Engineer: The target is a nuclear transport factor 2 family protein from Pseudomonadota: MSSEVSAVEKMLQVYFDGLYEGDTKKLGEAFHPASHLYAAAGDGKATDWPRGEWFKMVEGRPSGKAKGSARADRIVSIDFSGPTTAIAKVECQLPPRYFTDYLTLLKVDGRWQIISKTFHTVTKES

The starting design is a 66-residue minibinder: QSIYEILAELSRYFNRDRRVRLEVIRLFRGDYLVLYRDGRPIHVFRLTPEEAREARRRIRALARRR

The predicted pose of the binder on its target:
């Protein structure tokens, strides 16, 4: 059993739980302080949020848990380039929004953390 | 990408490089197919139970050919 795969899986679980619960303490455990979130905006621009700006958005709205949203989290794959660097592809949802995330990961001071989240959102009628 | 395509790709790594190991592991969220090189994980794919059974079967067959 690889301890590195297990460690990344556990960190990603904290991310999934934090996202669903709207829990910025959990999200702060998963995201490095220097981390940013990126997405293509519909106007030809790129979204670029430092994690702290994203946390304000999370705290400013009802969580998926508070709304009773259906939850479906999935780790698709993880690629390691070395002992400190990886990328994970994951899927999660806060219906009617469905996310595919590319999470770039660093191991710093013995901990795996998200240094960037680049994501794509699909909104579906349910 | 199907499990068959993933296994074919990883089998090429296995056949090319004796430092490569393939394994199906069970972790908290379920089963994963892992390619290791020099004892370090490189490529990791989440598997369904059916995919894990197929992957184990194919990995055993590959190992017997070495």
């Amino acid at each position: 059993m690889s301890s590195e795969v297990s460690a990344v899986e556990k960190m990603l679980q904290v991310y999934f739980d934090g996202l669903y619960e709207g829990d910025t303490k959990k999200l702060g455990e998963a995201f490095h302080p220097a981390s940013h979130l990126y997405a293509a905006a519909g106007d030809g621009k790129a979204t670029d949020w430092p994690r702290g700006e994203w946390f304000k958005m999370v705290e400013g709205r009802p969580s998926g848990k508070a709304k009773g949203s259906a939850r479906a989290d999935r780790i698709v794959s993880i690629d390691f380039s070395g002992p400190t660097t990886a990328i994970a592809k994951v899927e999660c949802q806060l219906p009617p929004r469905y996310f595919t995330d590319y999470l770039t990961l660093l191991k710093v001071d013995g901990r795996w953390q998200i240094i960037s989240k680049t994501f794509h959102t699909v909104t579906k009628e349910s | 990408q199907s499990i068959y395509e993933i296994l074919a790709e990883l089998s090429r790594y296995f056949n090319r490089d004796r430092r490569v190991r393939l394994e199906v592991i069970r972790l908290f969220r379920g089963d994963y197919l892992v390619l290791y090189r020099d004892g370090r994980p490189i490529h990791v794919f989440r598997l369904t139970p059916e995919e894990a059974r197929e992957a184990r079967r194919r990995i055993r067959a590959l190992a017997r050919r070495r």

Where do they meet?

Analyst: The binder's third strand pairs with the target's V76, I78 and F80 through backbone hydrogen bonds. Its first two strands and their connecting loop meet the target helix bearing V5, S6, E9 and Q13. All structures and binding effects here are computed, not measured.

Engineer: Each trial alters the baseline, the best design so far. Which way does L27->K/Y36->L shift predicted affinity?

Analyst: Downward. Binder L27 rests against target V5, S6 and E9. Lysine hydrogen-bonds to S6 and forms a salt bridge with E9, but leaves V5. Binder Y36 only grazes the target, and leucine there makes no lasting contact. Lost nonpolar packing may outweigh the new polar bonds, though neither change is isolated.

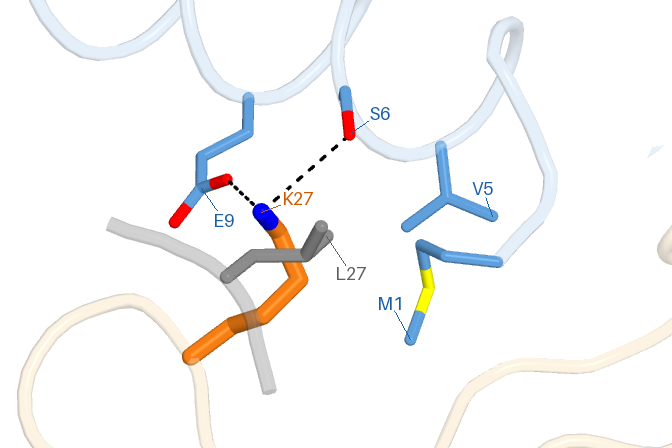
L27->K near target V5, S6 and E9, with the old side chain gray, the new one orange and target residues blue. Each close-up shows one of several predicted models, with close polar atoms joined by dashes; the text follows the consensus of the predictions, so the two can differ.

Engineer: Is predicted binding gained or reduced with L27->T/F45->N?

Analyst: Reduced. Threonine hydrogen-bonds to target E9 but gives up V5, and the backbones of binder F28 and R29 lose their bonds to E9. Asparagine only brushes target S77, where the phenylalanine ring packed. Either change could be responsible.

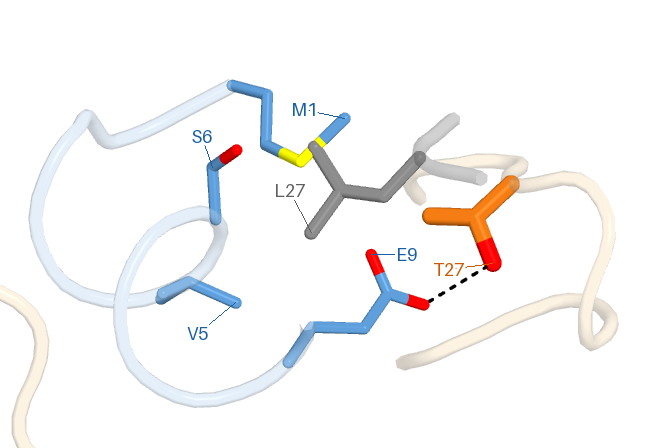
L27->T beside target M1, V5, S6 and E9.

Engineer: Is G30->Q predicted to improve on the baseline?

Analyst: No, it is a large step backward. Glycine hardly touches target E9 and glutamine finds no steady partner, yet the neighboring binder loop loses its backbone bonds to E9. Glycine may permit a turn that glutamine cannot easily adopt.

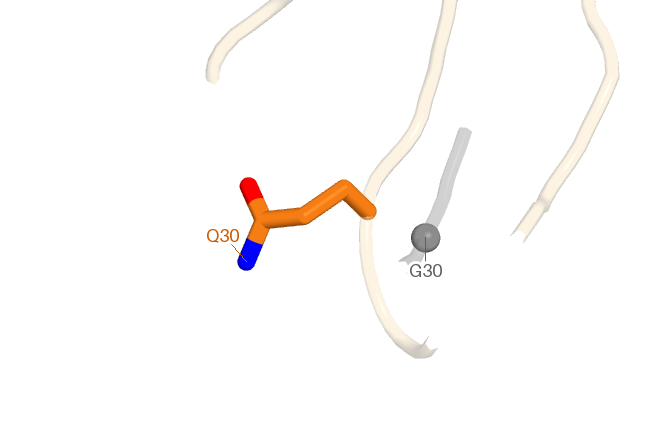
G30->Q, with no target residue close enough to show.

Engineer: True or false: L27->H weakens predicted binding.

Analyst: True, and by a lot. Histidine touches target M1 and hydrogen-bonds to E9, but leucine's packing on V5 and S6 disappears, as do the loop's backbone bonds to E9. A polar side chain seems a poor substitute for leucine's fit against this helix.

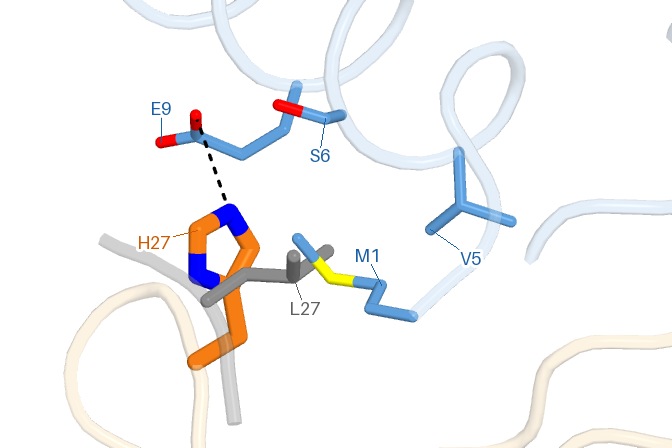
L27->H beside target M1, V5, S6 and E9.

Engineer: Sort R29->G by prediction: stronger binder, weaker binder or no change.

Analyst: Weaker binder. Arginine lies against target E9, F16 and I75 and hydrogen-bonds to Q13 and the backbone of D73. Glycine keeps none of this, and binder F28 and Y32 also release E9, so the cost probably extends beyond one side chain.

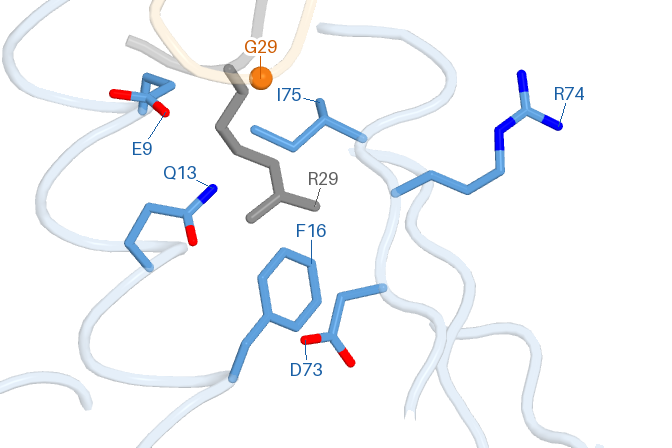
R29->G among target E9, Q13, F16, D73 and I75.

Engineer: Predict the direction in which E23->A/Y32->L shifts affinity.

Analyst: Downward; expected affinity drops sharply. Binder position 23 has no steady target contact either way. Binder Y32 packs against target E9 and hydrogen-bonds to it, whereas leucine, lacking a hydroxyl, merely skims V5. That is the visible loss, although an indirect effect of the alanine remains possible.

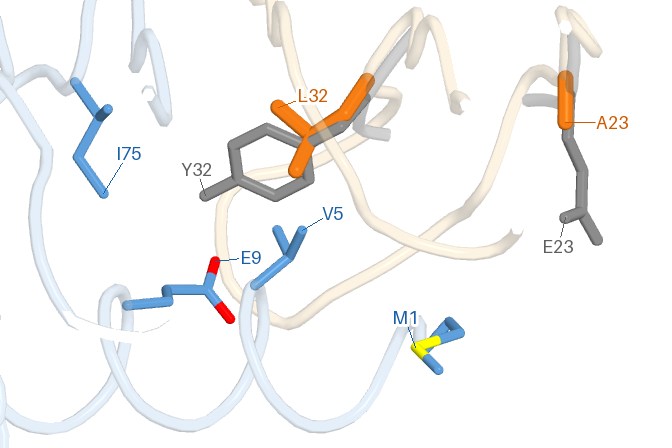
Y32->L and E23->A with target V5, E9 and I75.

Engineer: Does R29->Y gain or lose modelled binding?

Analyst: Neither; it is about unchanged. Tyrosine keeps the backbone bond to target E9, a hydrogen bond to Q13 and packing on I75, while giving up F16 and D73. A large side chain with a polar tip apparently serves here without a positive charge. The baseline keeps arginine.

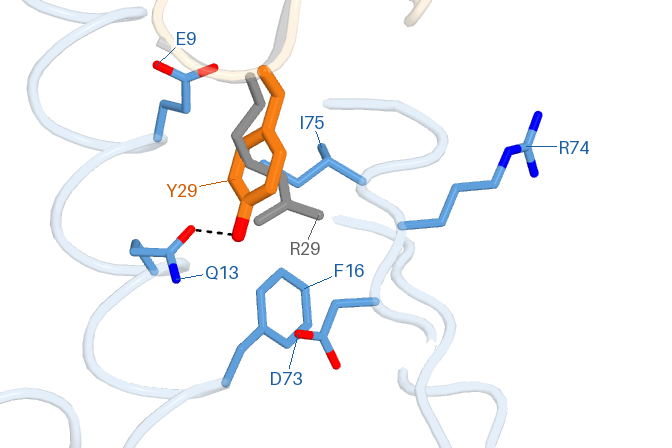
R29->Y among target E9, Q13, F16, D73 and I75.

Engineer: Would I25->Y/L27->T be a predicted improvement?

Analyst: No, a major setback. Binder I25 and L27 both cover target V5, while their replacements lean on M1 instead. The loop's backbone bonds to target E9 also vanish. The original aliphatic pair plausibly seats the strand so that the loop can reach E9.

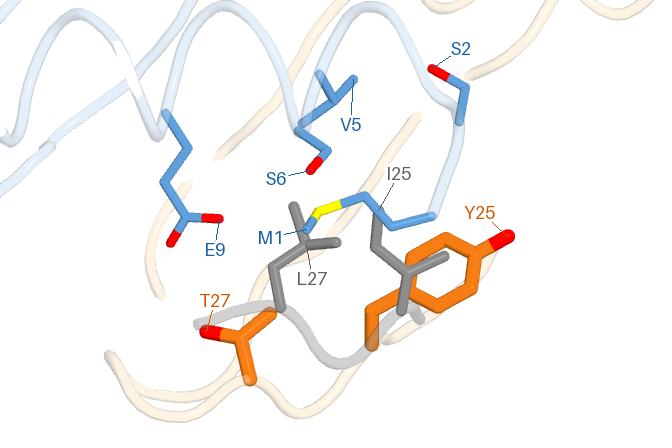
I25->Y and L27->T near target M1, V5, S6 and E9.

Engineer: True or false: Y32->L/F45->T makes a weaker binder in the predictions.

Analyst: True, far weaker. The changes remove the tyrosine that bonds to target E9 and the ring that rests on target S77. The resulting complex cannot be modelled with confidence, so there are no reliable new contacts to explain the drop.

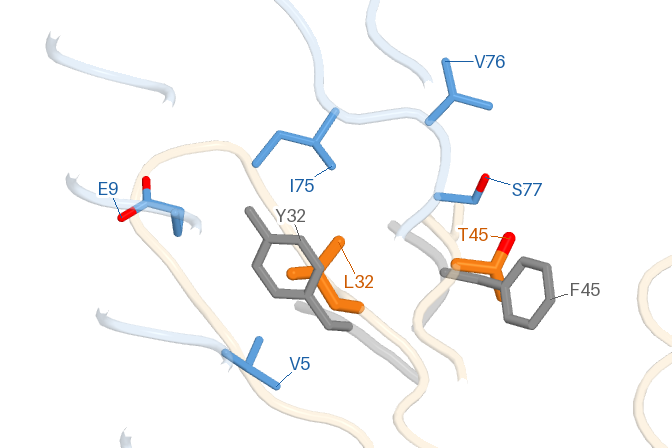
Y32->L and F45->T with target V5, E9, V76 and S77.

Engineer: Where does R29->G/I42->R fall: stronger, weaker or no change?

Analyst: Essentially no predicted change, so neither is kept. Glycine loses arginine's side-chain contacts, though this time it retains the backbone bond to target E9. Binder R42 pairs with the backbone of target F80, just as isoleucine does. Since R29->G alone is worse, I42->R appears to compensate.

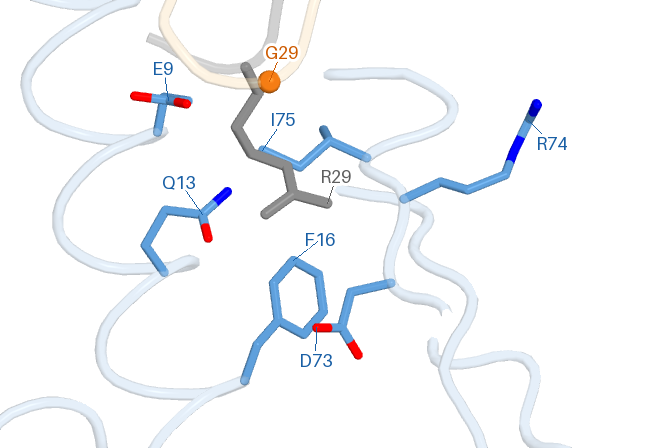
R29->G near target E9, Q13, F16 and I75.

Engineer: Which way is F28->S/R46->L expected to move affinity?

Analyst: Downward. Serine keeps the backbone bond to target E9 and adds a side-chain bond. Leucine settles against target I75, but arginine's backbone pairing with V76 is lost. Fraying at that end of the paired strands could be the cost, though this trial does not separate the changes.

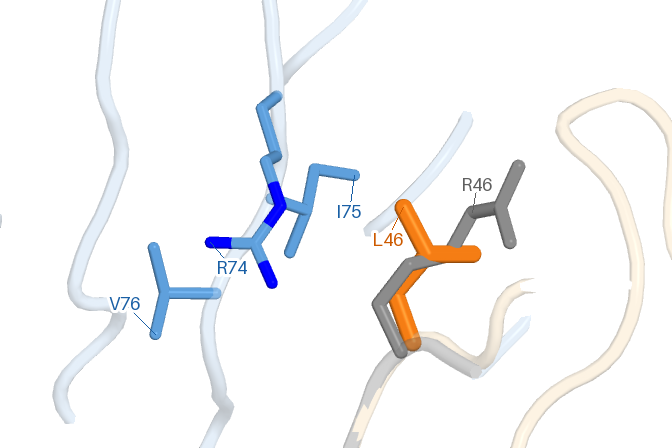
R46->L beside target R74, I75 and V76.

Engineer: Is computed binding gained or reduced with F45->H?

Analyst: Reduced. Histidine still lies on target S77, but distant contacts shift: binder I25 moves from target V5 to M1, and binder R29 loses its backbone bond to E9. The smaller, more polar ring may alter how the whole binder sits.

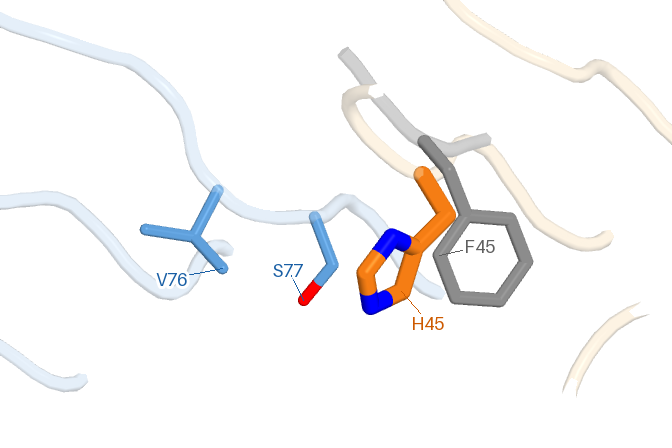
F45->H beside target V76 and S77.

Engineer: Is R26->E/R29->I predicted to beat the baseline?

Analyst: No, it falls behind. Binder position 26 holds no lasting target contact before or after. Isoleucine retains target E9 and I75 but loses arginine's contacts with Q13, F16 and D73. Both changes also make the binder less positive, which may suit this acidic site poorly.

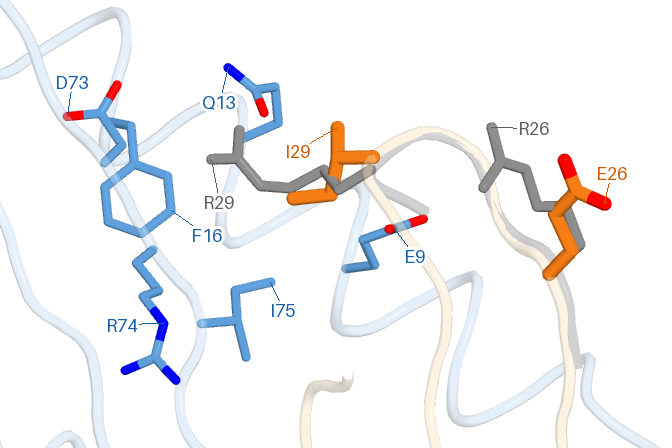
R26->E and R29->I with target E9, Q13, D73 and I75.

Engineer: True or false: L27->G/H43->R lowers expected affinity.

Analyst: True. Arginine turns histidine's hydrogen bond with target D79 into a salt bridge, but glycine strips away leucine's packing on target V5, S6 and E9. That loss probably outweighs anything the charge pair offers.

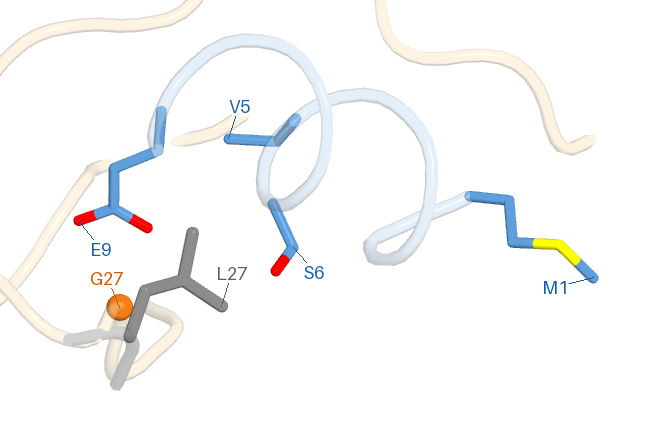
L27->G beside target V5, S6 and E9.

Engineer: Classify I42->R/F45->Y: stronger, weaker or no change.

Analyst: Stronger in the prediction, and it becomes the baseline. Arginine preserves the backbone pairing with target F80, and tyrosine preserves the ring's contact with S77, so the contacts do not readily explain the gain. Positive charge near target D79 may help, consistent with the earlier compensation by I42->R, but tyrosine's share is unknown.

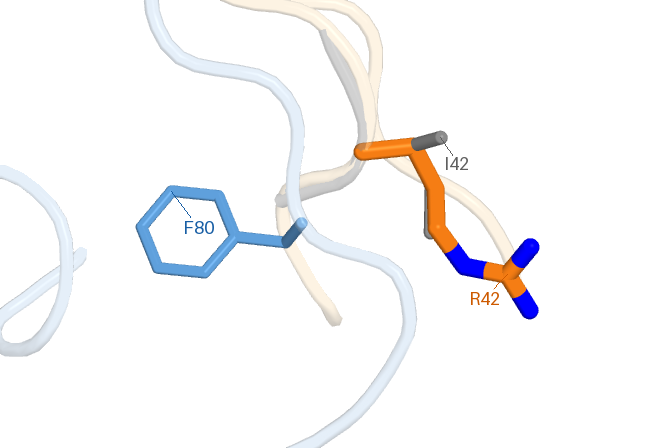
I42->R beside target F80.

Engineer: From that baseline, which way does H43->K shift predicted affinity?

Analyst: Upward, and the change is carried forward. Histidine's hydrogen bond to target D79 becomes a salt bridge. Lysine is reliably positive whereas histidine is mostly neutral, so it likely complements the aspartate better.

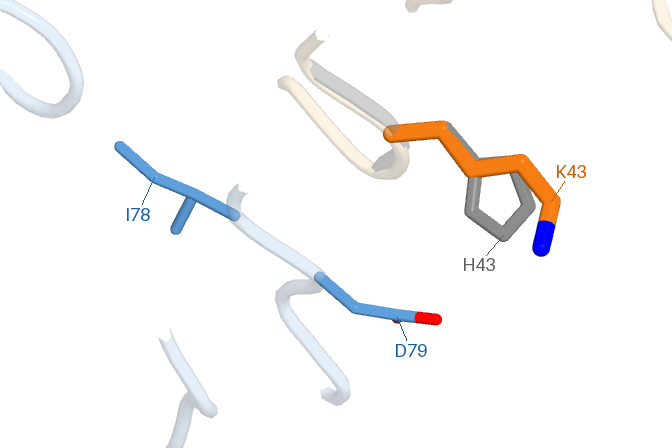
H43->K beside target I78 and D79.

Engineer: Is binding gained or reduced with D38->G?

Analyst: Neither; predicted binding holds about level, and aspartate stays. This binder loop position makes no steady target contact with either residue, which probably explains the indifference.

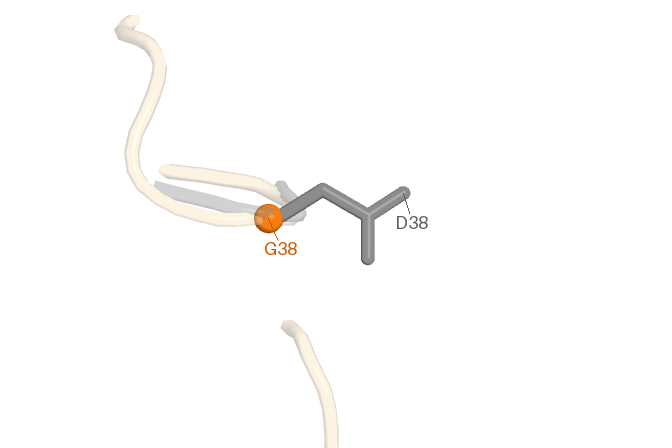
D38->G, with no target residue near enough to draw.

Engineer: Is F28->S alone a predicted improvement?

Analyst: No, roughly equal, so phenylalanine stays. The backbone bond to target E9 survives, while the ring's packing on Q13, present in this baseline, gives way to a serine hydrogen bond with E9. The two may offset each other.

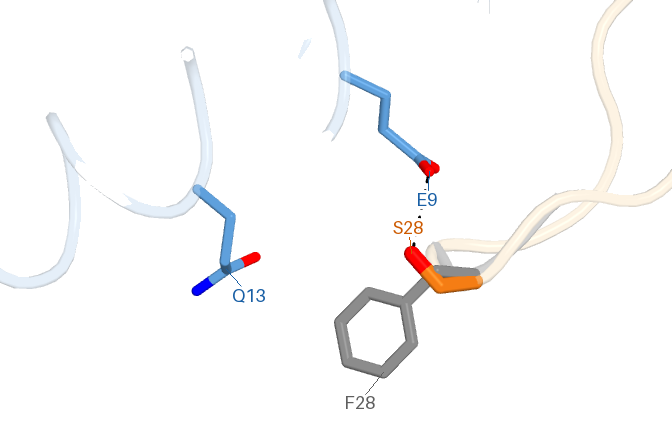
F28->S beside target E9 and Q13.

Engineer: Which design comes out best overall?

Analyst: The one carrying I42->R/H43->K/F45->Y, predicted to bind far better than the start, with a confidently modelled interface: QSIYEILAELSRYFNRDRRVRLEVIRLFRGDYLVLYRDGRPRKVYRLTPEEAREARRRIRALARRR

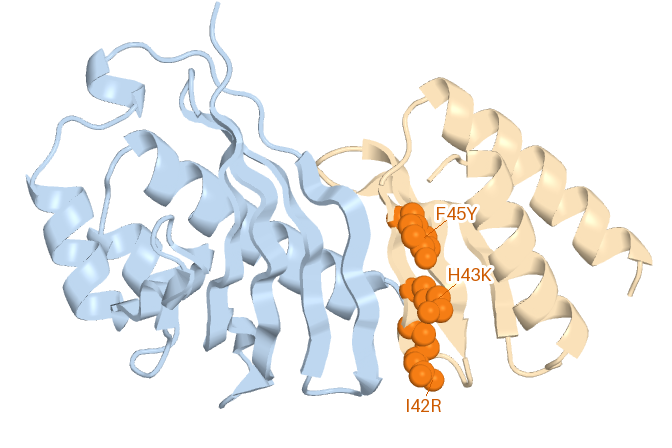
The final complex, with the target pale blue, the binder pale orange and side chains that differ from the start as orange spheres.

Engineer: What does this target want from a binder?

Analyst: Along the target's strand, the predictions favor backbone pairing from binder R42, V44 and R46 to F80, I78 and V76. They favor lysine at binder position 43 opposite target D79, probably arginine at 42, and phenylalanine or tyrosine at 45 over target S77.

At the helix, they favor nonpolar cover for target V5 from binder I25, L27, P41 and V44. Target E9 is held by binder Y32 and the loop backbone at 28 and 29, apparently helped by glycine at 30. Binder position 29 does best with a large side chain that can hydrogen-bond to target Q13, such as arginine or tyrosine.

Serine at binder position 28 and glycine at 38 are tolerated. The predictions argue against polar residues or glycine at 27, glutamine at 30, leucine at 32 and smaller polar residues at 45, although several of these appear only in paired changes. A new hydrogen bond seems a poor bargain when it costs the packing on target V5 or the backbone's hold on E9.